# Design review: a nanobody against a RelE/ParE family toxin

The target is a type II toxin-antitoxin system RelE/ParE family toxin from unclassified Brevundimonas.

Target sequence, possibly one domain of the protein: MEIASIRHKALRQFAETGRSKGLPAALVGRLTNILAYIDAIATEDELLFPPNFGAHRLTGDRAGVWSLVLTRNWRLTFRVTPDLEIEDMDLEDYH

Starting nanobody, numbered sequentially along the chain: EVQLQESGGGLVQAGGSLRLSCAASGSSGPFVMTGWYRQAPGKQREVVAVILLDGQSFYVDSVKGRFTISRDNAKNTVYLQMNSLKPEDTAVYYCNVKYARGIRNAEWGKGTLVTVSS

Modelled complex:
Amino acid sequence: MEIASIRHKALRQFAETGRSKGLPAALVGRLTNILAYIDAIATEDELLFPPNFGAHRLTGDRAGVWSLVLTRNWRLTFRVTPDLEIEDMDLEDYH
Amino acid sequence: EVQLQESGGGLVQAGGSLRLSCAASGSSGPFVMTGWYRQAPGKQREVVAVILLDGQSFYVDSVKGRFTISRDNAKNTVYLQMNSLKPEDTAVYYCNVKYARGIRNAEWGKGTLVTVSS
């Protein structure tokens, strides 16, 4: 699936160039795995396949937003459009 | 540029075995080999098996216990051992690789055809 937009500046730089400046070092390996996987899949349901990604949809006023577990305190979030594009990708700190 | 070469496909009777290989080469390394995917005629490409940076592997339920993914980082090569093959496994099998630099440029090979006859 194509990543059409990334909100987080350092994550956008990482996704475009592989440079990890501005990202917590603990997230880089897991982000590499997750972003490579997202790029390779063709359907939204394939987000659920790796059990350790913890992929699920949020509810309430964030309904339709996907959340994946990076660490205990960090999440990767995004929306998937009807055209199977990923929008508003962001890093969220749950400390 | 990266060159991907999938190999090991062919025609095999049901119950048989095949070993697929995917080697990456090129000036853009190092590479992260990520997994195997397949596309049957008239269907979307689907995940078969993935291998993470730490060596953990995951399999779609339809191949668990029959297929084994492995990786040789020194050779930039990922393998898929396919045992107890079924006609339903008939597809073109693809590997993918990611550059260590840049996430959006996943590279795909041309694939290797696996045909399982009943």

The structures and binding effects reported here are plausible, but all of them are computed predictions and none has been measured.

## Step 1: N96D

Binder residue N96 sits in CDR3, the third binding loop. In the starting design it made only light contact with the target's A40. The swap to aspartate put a negative charge where there had been a neutral amide of nearly the same size.

The swap was predicted to stabilize the complex, so D96 was carried into the parent. The contact itself did not change: D96 still only grazed A40. The contacts therefore don't explain the gain.

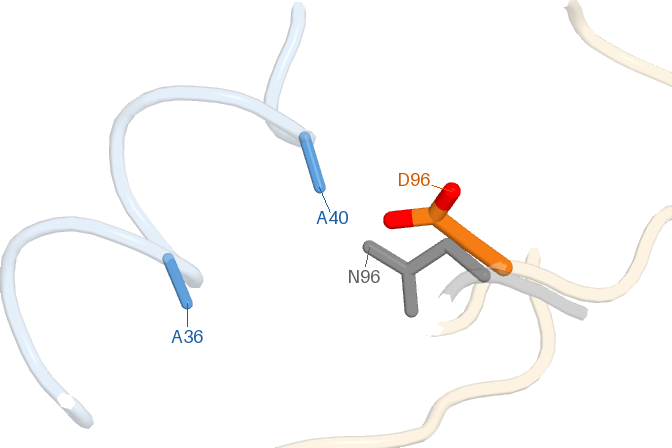
N96D in close-up, with the old side chain in gray, the new one in orange and target residues A36 and A40 in blue. In every panel, a dashed line is a polar contact in that particular model; the discussion ignores those that don't recur across predictions.

## Step 2: D96E

This swap returned to the same CDR3 position. Glutamate keeps the negative charge of D96 but is one carbon longer. The residue it replaced had only its slight touch on A40.

The calculation strongly disfavored E96, and the parent kept D96. The model did not settle on a reliable placement for the variant, so no new contacts can be read. Since the charge was the same, the extra length is the likelier problem.

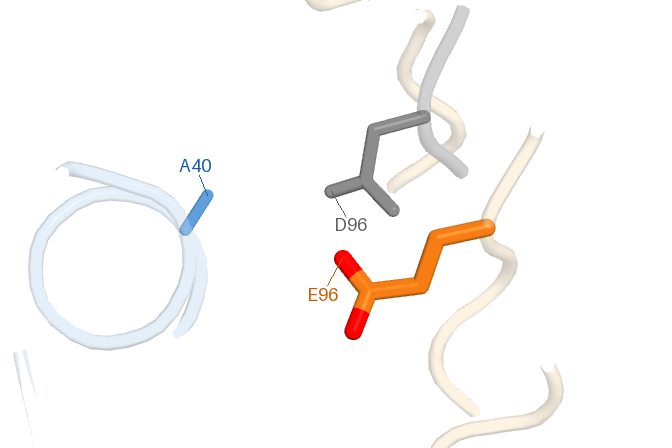
D96E in close-up, with target residue A40.

## Step 3: Y59K + I103M

Two distant positions changed together. Y59, in CDR2, lightly touched the target's F49. I103, in CDR3, packed its greasy side chain against the target's L35. The swaps put a positively charged lysine at 59 and a longer, more flexible methionine at 103.

The pair was far inferior to the parent by the score, and neither swap was kept. The predicted complex was too uncertain to show what K59 or M103 touched. Nothing here separates the two, so the loss can't be assigned to either.

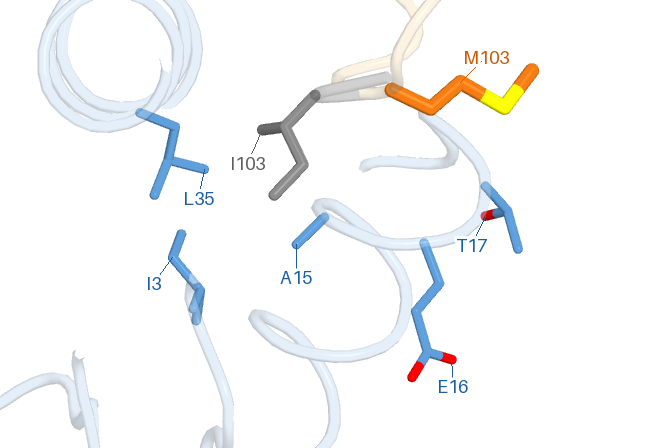
I103M in close-up, with target residues I3, A15, E16, T17 and L35.

## Step 4: F58M

F58, in CDR2, lay against the target's F49, P51 and N52. Methionine is also hydrophobic, but it replaces a rigid aromatic ring with a flexible chain.

M58 was predicted to bind much worse, and F58 stayed. The variant still packed on F49 and P51, and it exchanged N52 for the neighboring P50. The number of neighbors was thus preserved while the prediction fell sharply. Losing the ring's broad, rigid surface may be the cause.

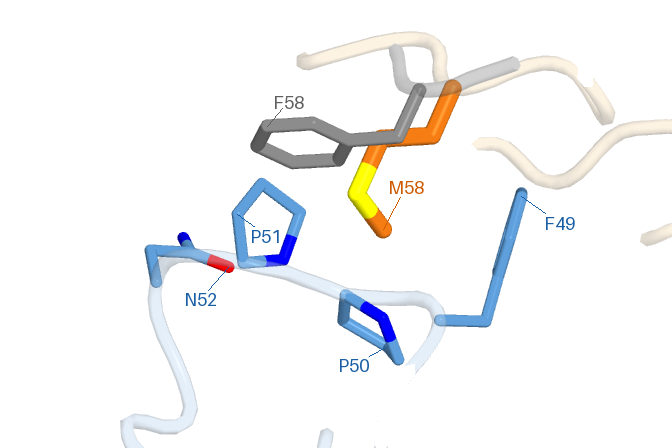
F58M in close-up, with target residues F49, P50, P51 and N52.

## Step 5: L53I + D96S

L53, in CDR2, held the target's N33 through a hydrogen bond from its own backbone. D96 still only skimmed A40. Isoleucine at 53 is a near match for leucine in size and greasiness, whereas serine at 96 is smaller than aspartate and uncharged.

Together the swaps underperformed the parent badly in silico, and both were dropped. No trustworthy arrangement emerged for I53 or S96. The more drastic change in chemistry was at 96, but this step alone can't show which swap did the damage.

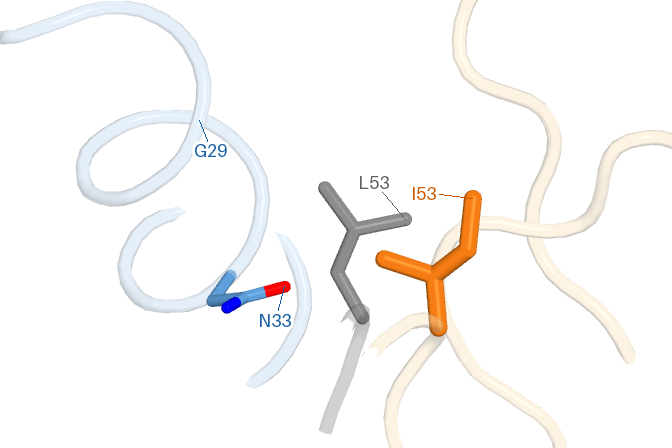
L53I in close-up, with target residues G29 and N33.

## Step 6: V50T + Y59W

V50, in CDR2, packed on the target's Y37 and F49, and nearby Y59 made a faint contact with F49. Threonine is about the size of valine but brings a polar hydroxyl. Tryptophan is bulkier than tyrosine.

The calculation came out heavily against the pair, so V50 and Y59 remained. The modelled interface was too unsure to give contacts for either new residue. A polar group facing two aromatic residues and extra bulk at 59 are both possible causes, and the step doesn't separate them.

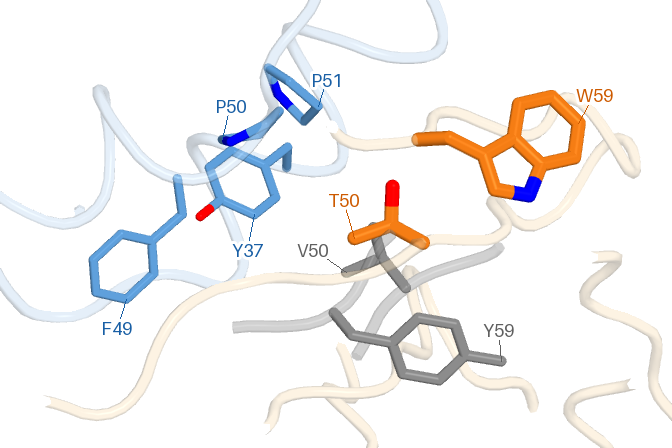
V50T and Y59W in close-up, with target residues Y37, F49, P50 and P51.

## Step 7: I103S

This step changed I103 alone. The parent's isoleucine packed on L35 of the target. Serine is much smaller and polar.

The swap was predicted to destabilize the complex severely, and I103 stayed. The model gave no dependable placement for S103. The likely reason is the loss of hydrophobic bulk beside a leucine.

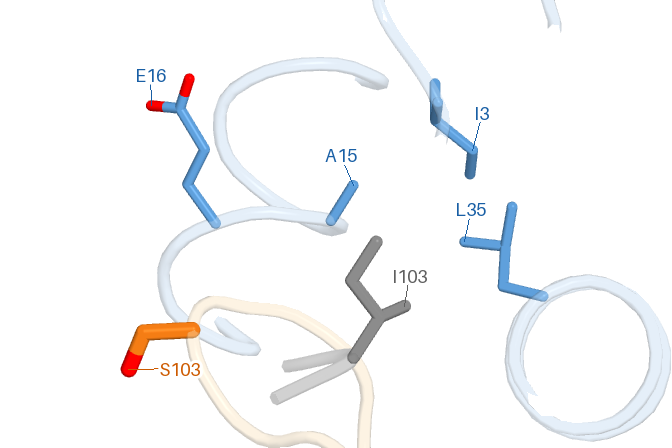
I103S in close-up, with the variant laid onto the parent's pose and target residues I3, A15, E16 and L35.

## Step 8: L52Y

L52, in CDR2, packed on the target's N33 and F53. Tyrosine is larger and aromatic, and it carries a hydroxyl group.

By the score, Y52 was far inferior, and the parent kept leucine. The new residue packed on N33, N52 and F53 and also formed a hydrogen bond to N52. On paper that is a richer set of contacts, but the binder as a whole sat differently on the target. A larger side chain may not have fitted the original arrangement.

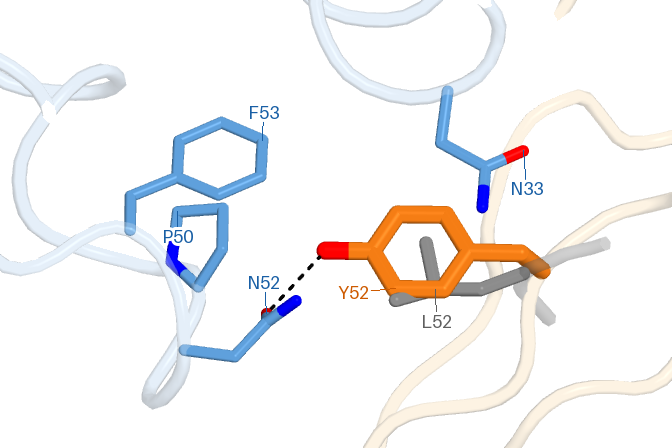
L52Y in close-up, with target residues N33, P50, N52 and F53.

## Step 9: F58W

Position 58 came up again, with F58 still resting on F49, P51 and N52. Tryptophan keeps an aromatic surface but makes it larger.

W58 fared much worse than the parent in the prediction, so phenylalanine stayed. The variant's placement was too uncertain to interpret. Aromatic character alone was evidently not enough for the model, and the added size is a plausible reason.

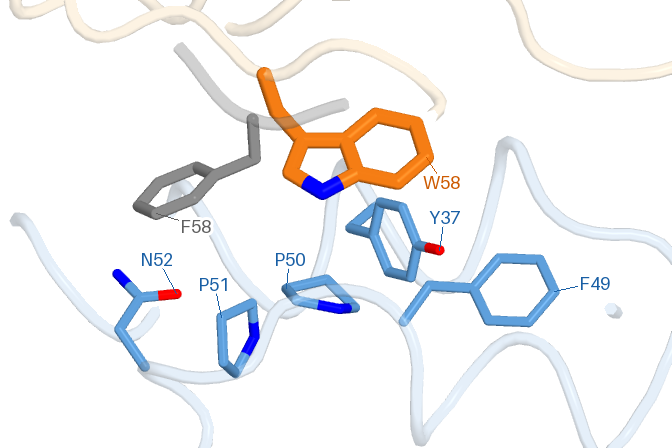
F58W in close-up, with target residues Y37, F49, P50, P51 and N52.

## Step 10: L53I

Here the swap from step 5 was made without its partner. L53 contributed its backbone hydrogen bond to the target's N33. Isoleucine has the same number of atoms, but it branches closer to the backbone.

The calculation favored I53 over the parent, and the swap was carried forward alongside D96. The backbone hydrogen bond to N33 remained, and the side chain now packed on N33 as well. Binder residue V32, in CDR1, also gained a backbone hydrogen bond to N33. The added contacts may account for the improvement. The result also casts new light on step 5: on the same parent, L53I was favorable alone, so D96S was the damaging part of that pair in the model.

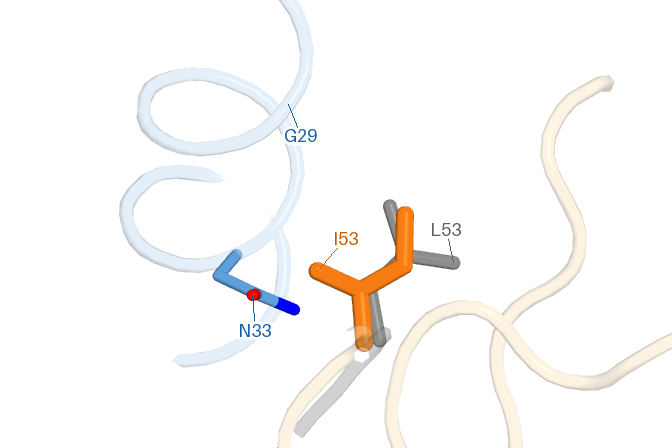
L53I in close-up, with target residues G29 and N33.

## Step 11: I103T

I103 still packed on the target's L35. Threonine has a branched shape like isoleucine's, but it is smaller and carries a hydroxyl.

T103 was predicted to bind far worse, and isoleucine was retained. The binder shifted on the target, leaving T103 without a lasting contact. V32 lost its packing on T32 and its backbone hydrogen bond to N33, and the binder's Y37 came away from A40. Q56 gained a hydrogen bond to N52. As with serine, the likely fault is too little hydrophobic bulk.

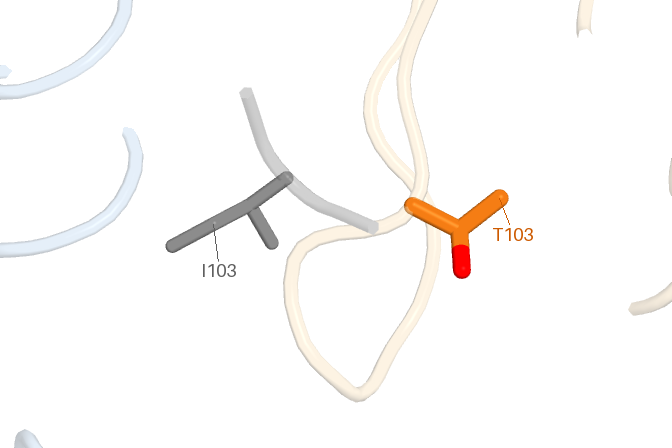
I103T in close-up, with the old binder laid onto the new pose; no target residue is close enough to be drawn.

## Step 12: M33F + G102Q

M33, in CDR1, packed on the target's A36 and Y37. G102, in CDR3, had no lasting contact with the target. The swaps put an aromatic ring at 33 and a longer, polar side chain at 102.

The double swap outperformed the parent in silico, and both F33 and Q102 were carried forward with D96 and I53. F33 packed on the same A36 and Y37, while Q102 still had no stable target contact. Elsewhere, V47 gained packing on the target's Y37, I53 gained packing on G29 and T32, and V32 lost its backbone hydrogen bond to N33. An aromatic ring suits a surface containing Y37, but the two swaps were never tested apart, so credit can't be assigned.

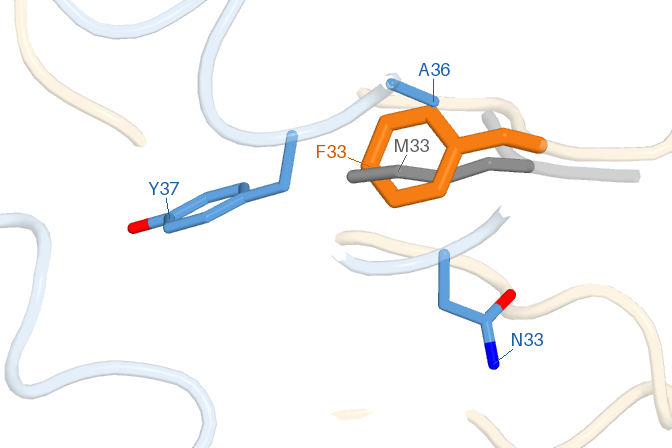
M33F in close-up, with target residues N33, A36 and Y37.

## Step 13: R104W

R104, in CDR3, packed on the target's I3, A15 and D39. Tryptophan offers a large aromatic surface but no positive charge.

W104 was inferior to the parent by the score, and arginine stayed. The new side chain packed on A15, L35 and D39 and hydrogen-bonded to the backbone of A15, but it no longer touched I3. I53 also lost its packing on G29 and T32, and D96 was no longer close to the like-charged D39. Losing a positive charge near acidic D39 may have contributed.

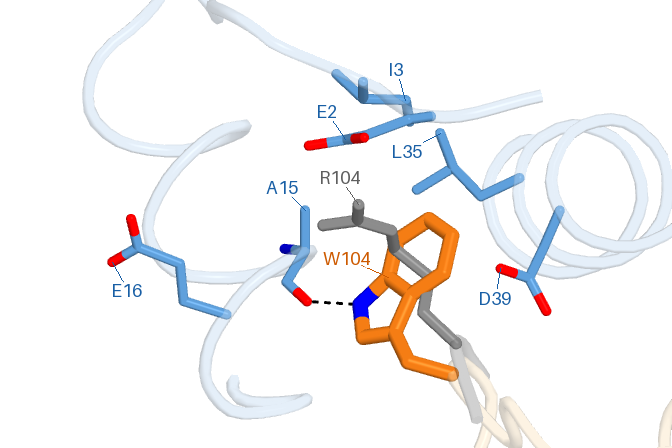
R104W in close-up, with target residues E2, I3, A15, E16, L35 and D39.

## Step 14: R104N

The same arginine, with the same three neighbors, was next replaced by asparagine, which is much shorter and uncharged.

This swap was also predicted to weaken binding, so R104 remained. N104 made a hydrogen bond to the backbone of A15 but lost the packing on I3, A15 and D39, and I53 lost its contact with T32. Asparagine and tryptophan differ greatly in size, but both lack arginine's positive charge, which fits the two losses.

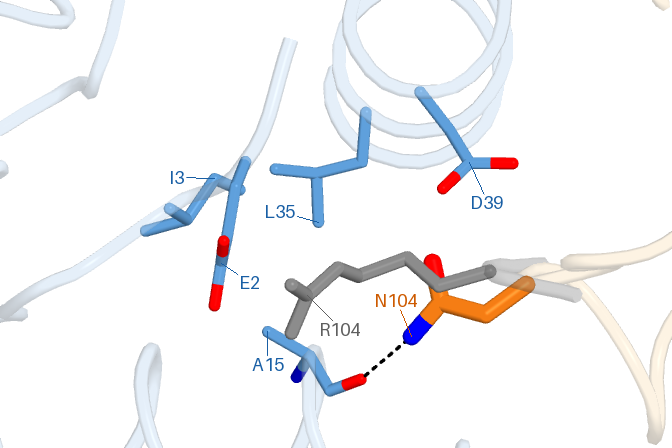
R104N in close-up, with target residues E2, I3, A15, L35 and D39.

## Step 15: L52K + D96V

L52 packed on the target's N33 and F53, while D96 lay near D39, a residue of the same charge. The swaps put a charged lysine at 52 and a neutral, greasy valine at 96.

The calculation disfavored the pair by a wide margin, and neither was kept. The model found no convincing placement for either residue. Removing the like charge near D39 did not rescue the design, but the paired test can't say which swap was responsible.

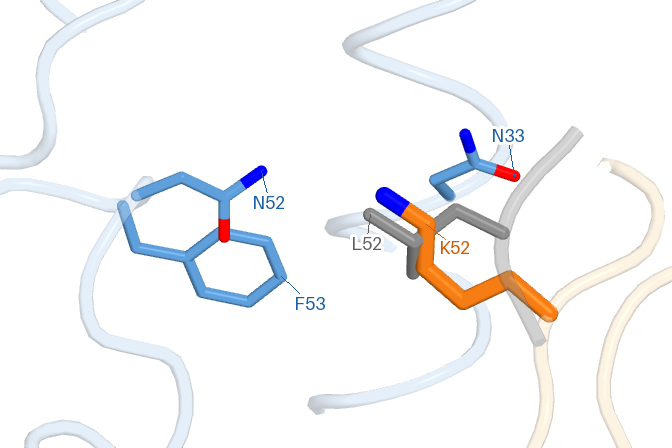
L52K in close-up, with target residues N33, N52 and F53.

## Step 16: K98Q

K98, in CDR3, packed on the target's A36 and D39 and formed a salt bridge with D39. Glutamine is polar but has no charge to offer that acid.

The variant scored about level with the parent, so K98 stayed. Q98 kept its packing on A36 but lost the salt bridge. Several other contacts shifted: V32 regained its backbone hydrogen bond to N33, the side chain of N105 bonded to the backbone of A36, and I103 exchanged F14 for T17. I53 lost T32, and D96 moved away from D39. These changes may have offset the lost charge pairing.

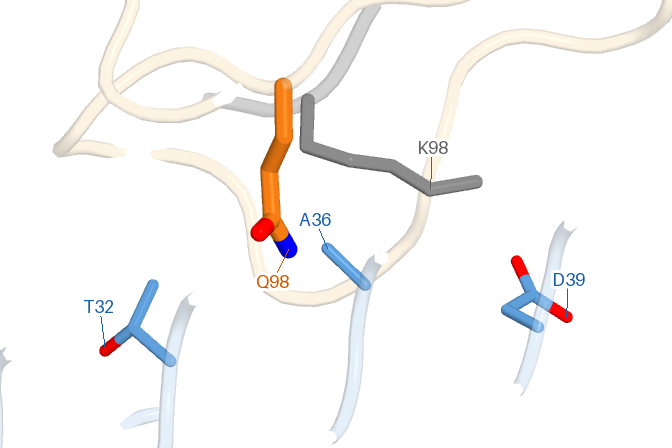
K98Q in close-up, with target residues T32, A36 and D39.

## Step 17: L52F

L52 still packed on N33 and F53 of the target. Phenylalanine stays hydrophobic but is bulkier, and it lacks tyrosine's hydroxyl.

F52 was predicted to bind worse than the parent, and leucine was kept. The ring packed on N33 and F53 and added P50, so the contacts alone don't explain the loss. Excess size is a possible reason.

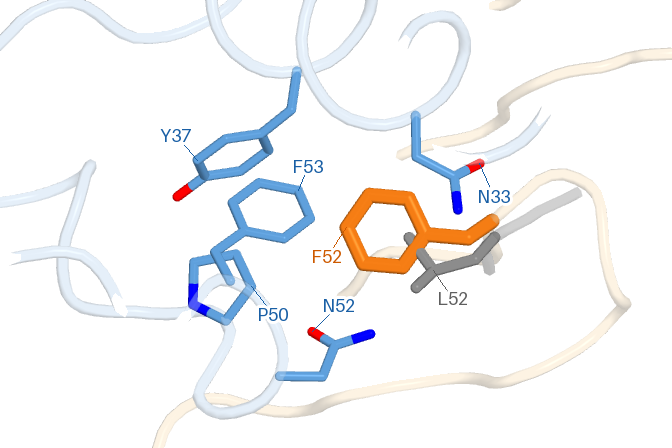
L52F in close-up, with target residues N33, Y37, P50, N52 and F53.

## The resulting design

The best design was the parent from step 12, carrying M33F, L53I, N96D and G102Q. It was predicted to bind far better than the starting nanobody.

Final nanobody: EVQLQESGGGLVQAGGSLRLSCAASGSSGPFVFTGWYRQAPGKQREVVAVILIDGQSFYVDSVKGRFTISRDNAKNTVYLQMNSLKPEDTAVYYCDVKYARQIRNAEWGKGTLVTVSS

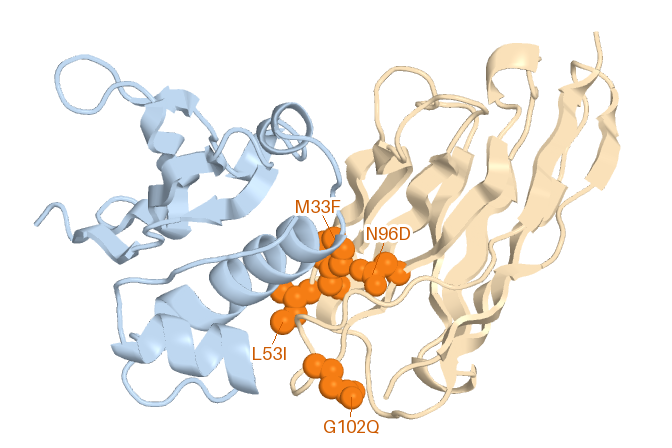
The whole final complex, with the target in pale blue, the binder in pale orange and the side chains that differ from the start as orange spheres.

## What this target wants from a binder

The predictions favor a medium-sized, hydrophobic core. At 103, isoleucine suits the greasy patch around the target's F14 and L35. Serine and threonine each failed badly there, while methionine was tried only alongside Y59K. At 52, leucine is favored against N33 and F53. Both aromatic replacements lost, tyrosine by more than phenylalanine, and lysine failed in a pair.

Phenylalanine is the favored residue at 58, against F49 and the P50 to N52 stretch, since both methionine and tryptophan were predicted to be much worse. At 53, isoleucine is preferred to leucine, with its backbone hydrogen bond to N33 preserved. Phenylalanine at 33 looks promising against A36 and Y37, though its benefit was never separated from that of G102Q. Valine at 50 also packs on Y37 and F49, but its only test was combined with Y59W.

Around the target's acidic D39, the predictions favor keeping arginine at 104. Lysine at 98 forms a salt bridge there, yet glutamine did about as well, so that position appears more tolerant. Aspartate at 96 is favored despite lying near D39, for reasons the contacts don't reveal. Glutamate failed there, serine hurt when added to L53I, and valine was tried only with L52K.

The main things to avoid are polar or undersized residues at 103, extra bulk at 52 or 58, and loss of the positive charge at 104. A longer list of contacts is not a reliable guide by itself: tyrosine and phenylalanine at 52 both gained neighbors and were still predicted to bind worse.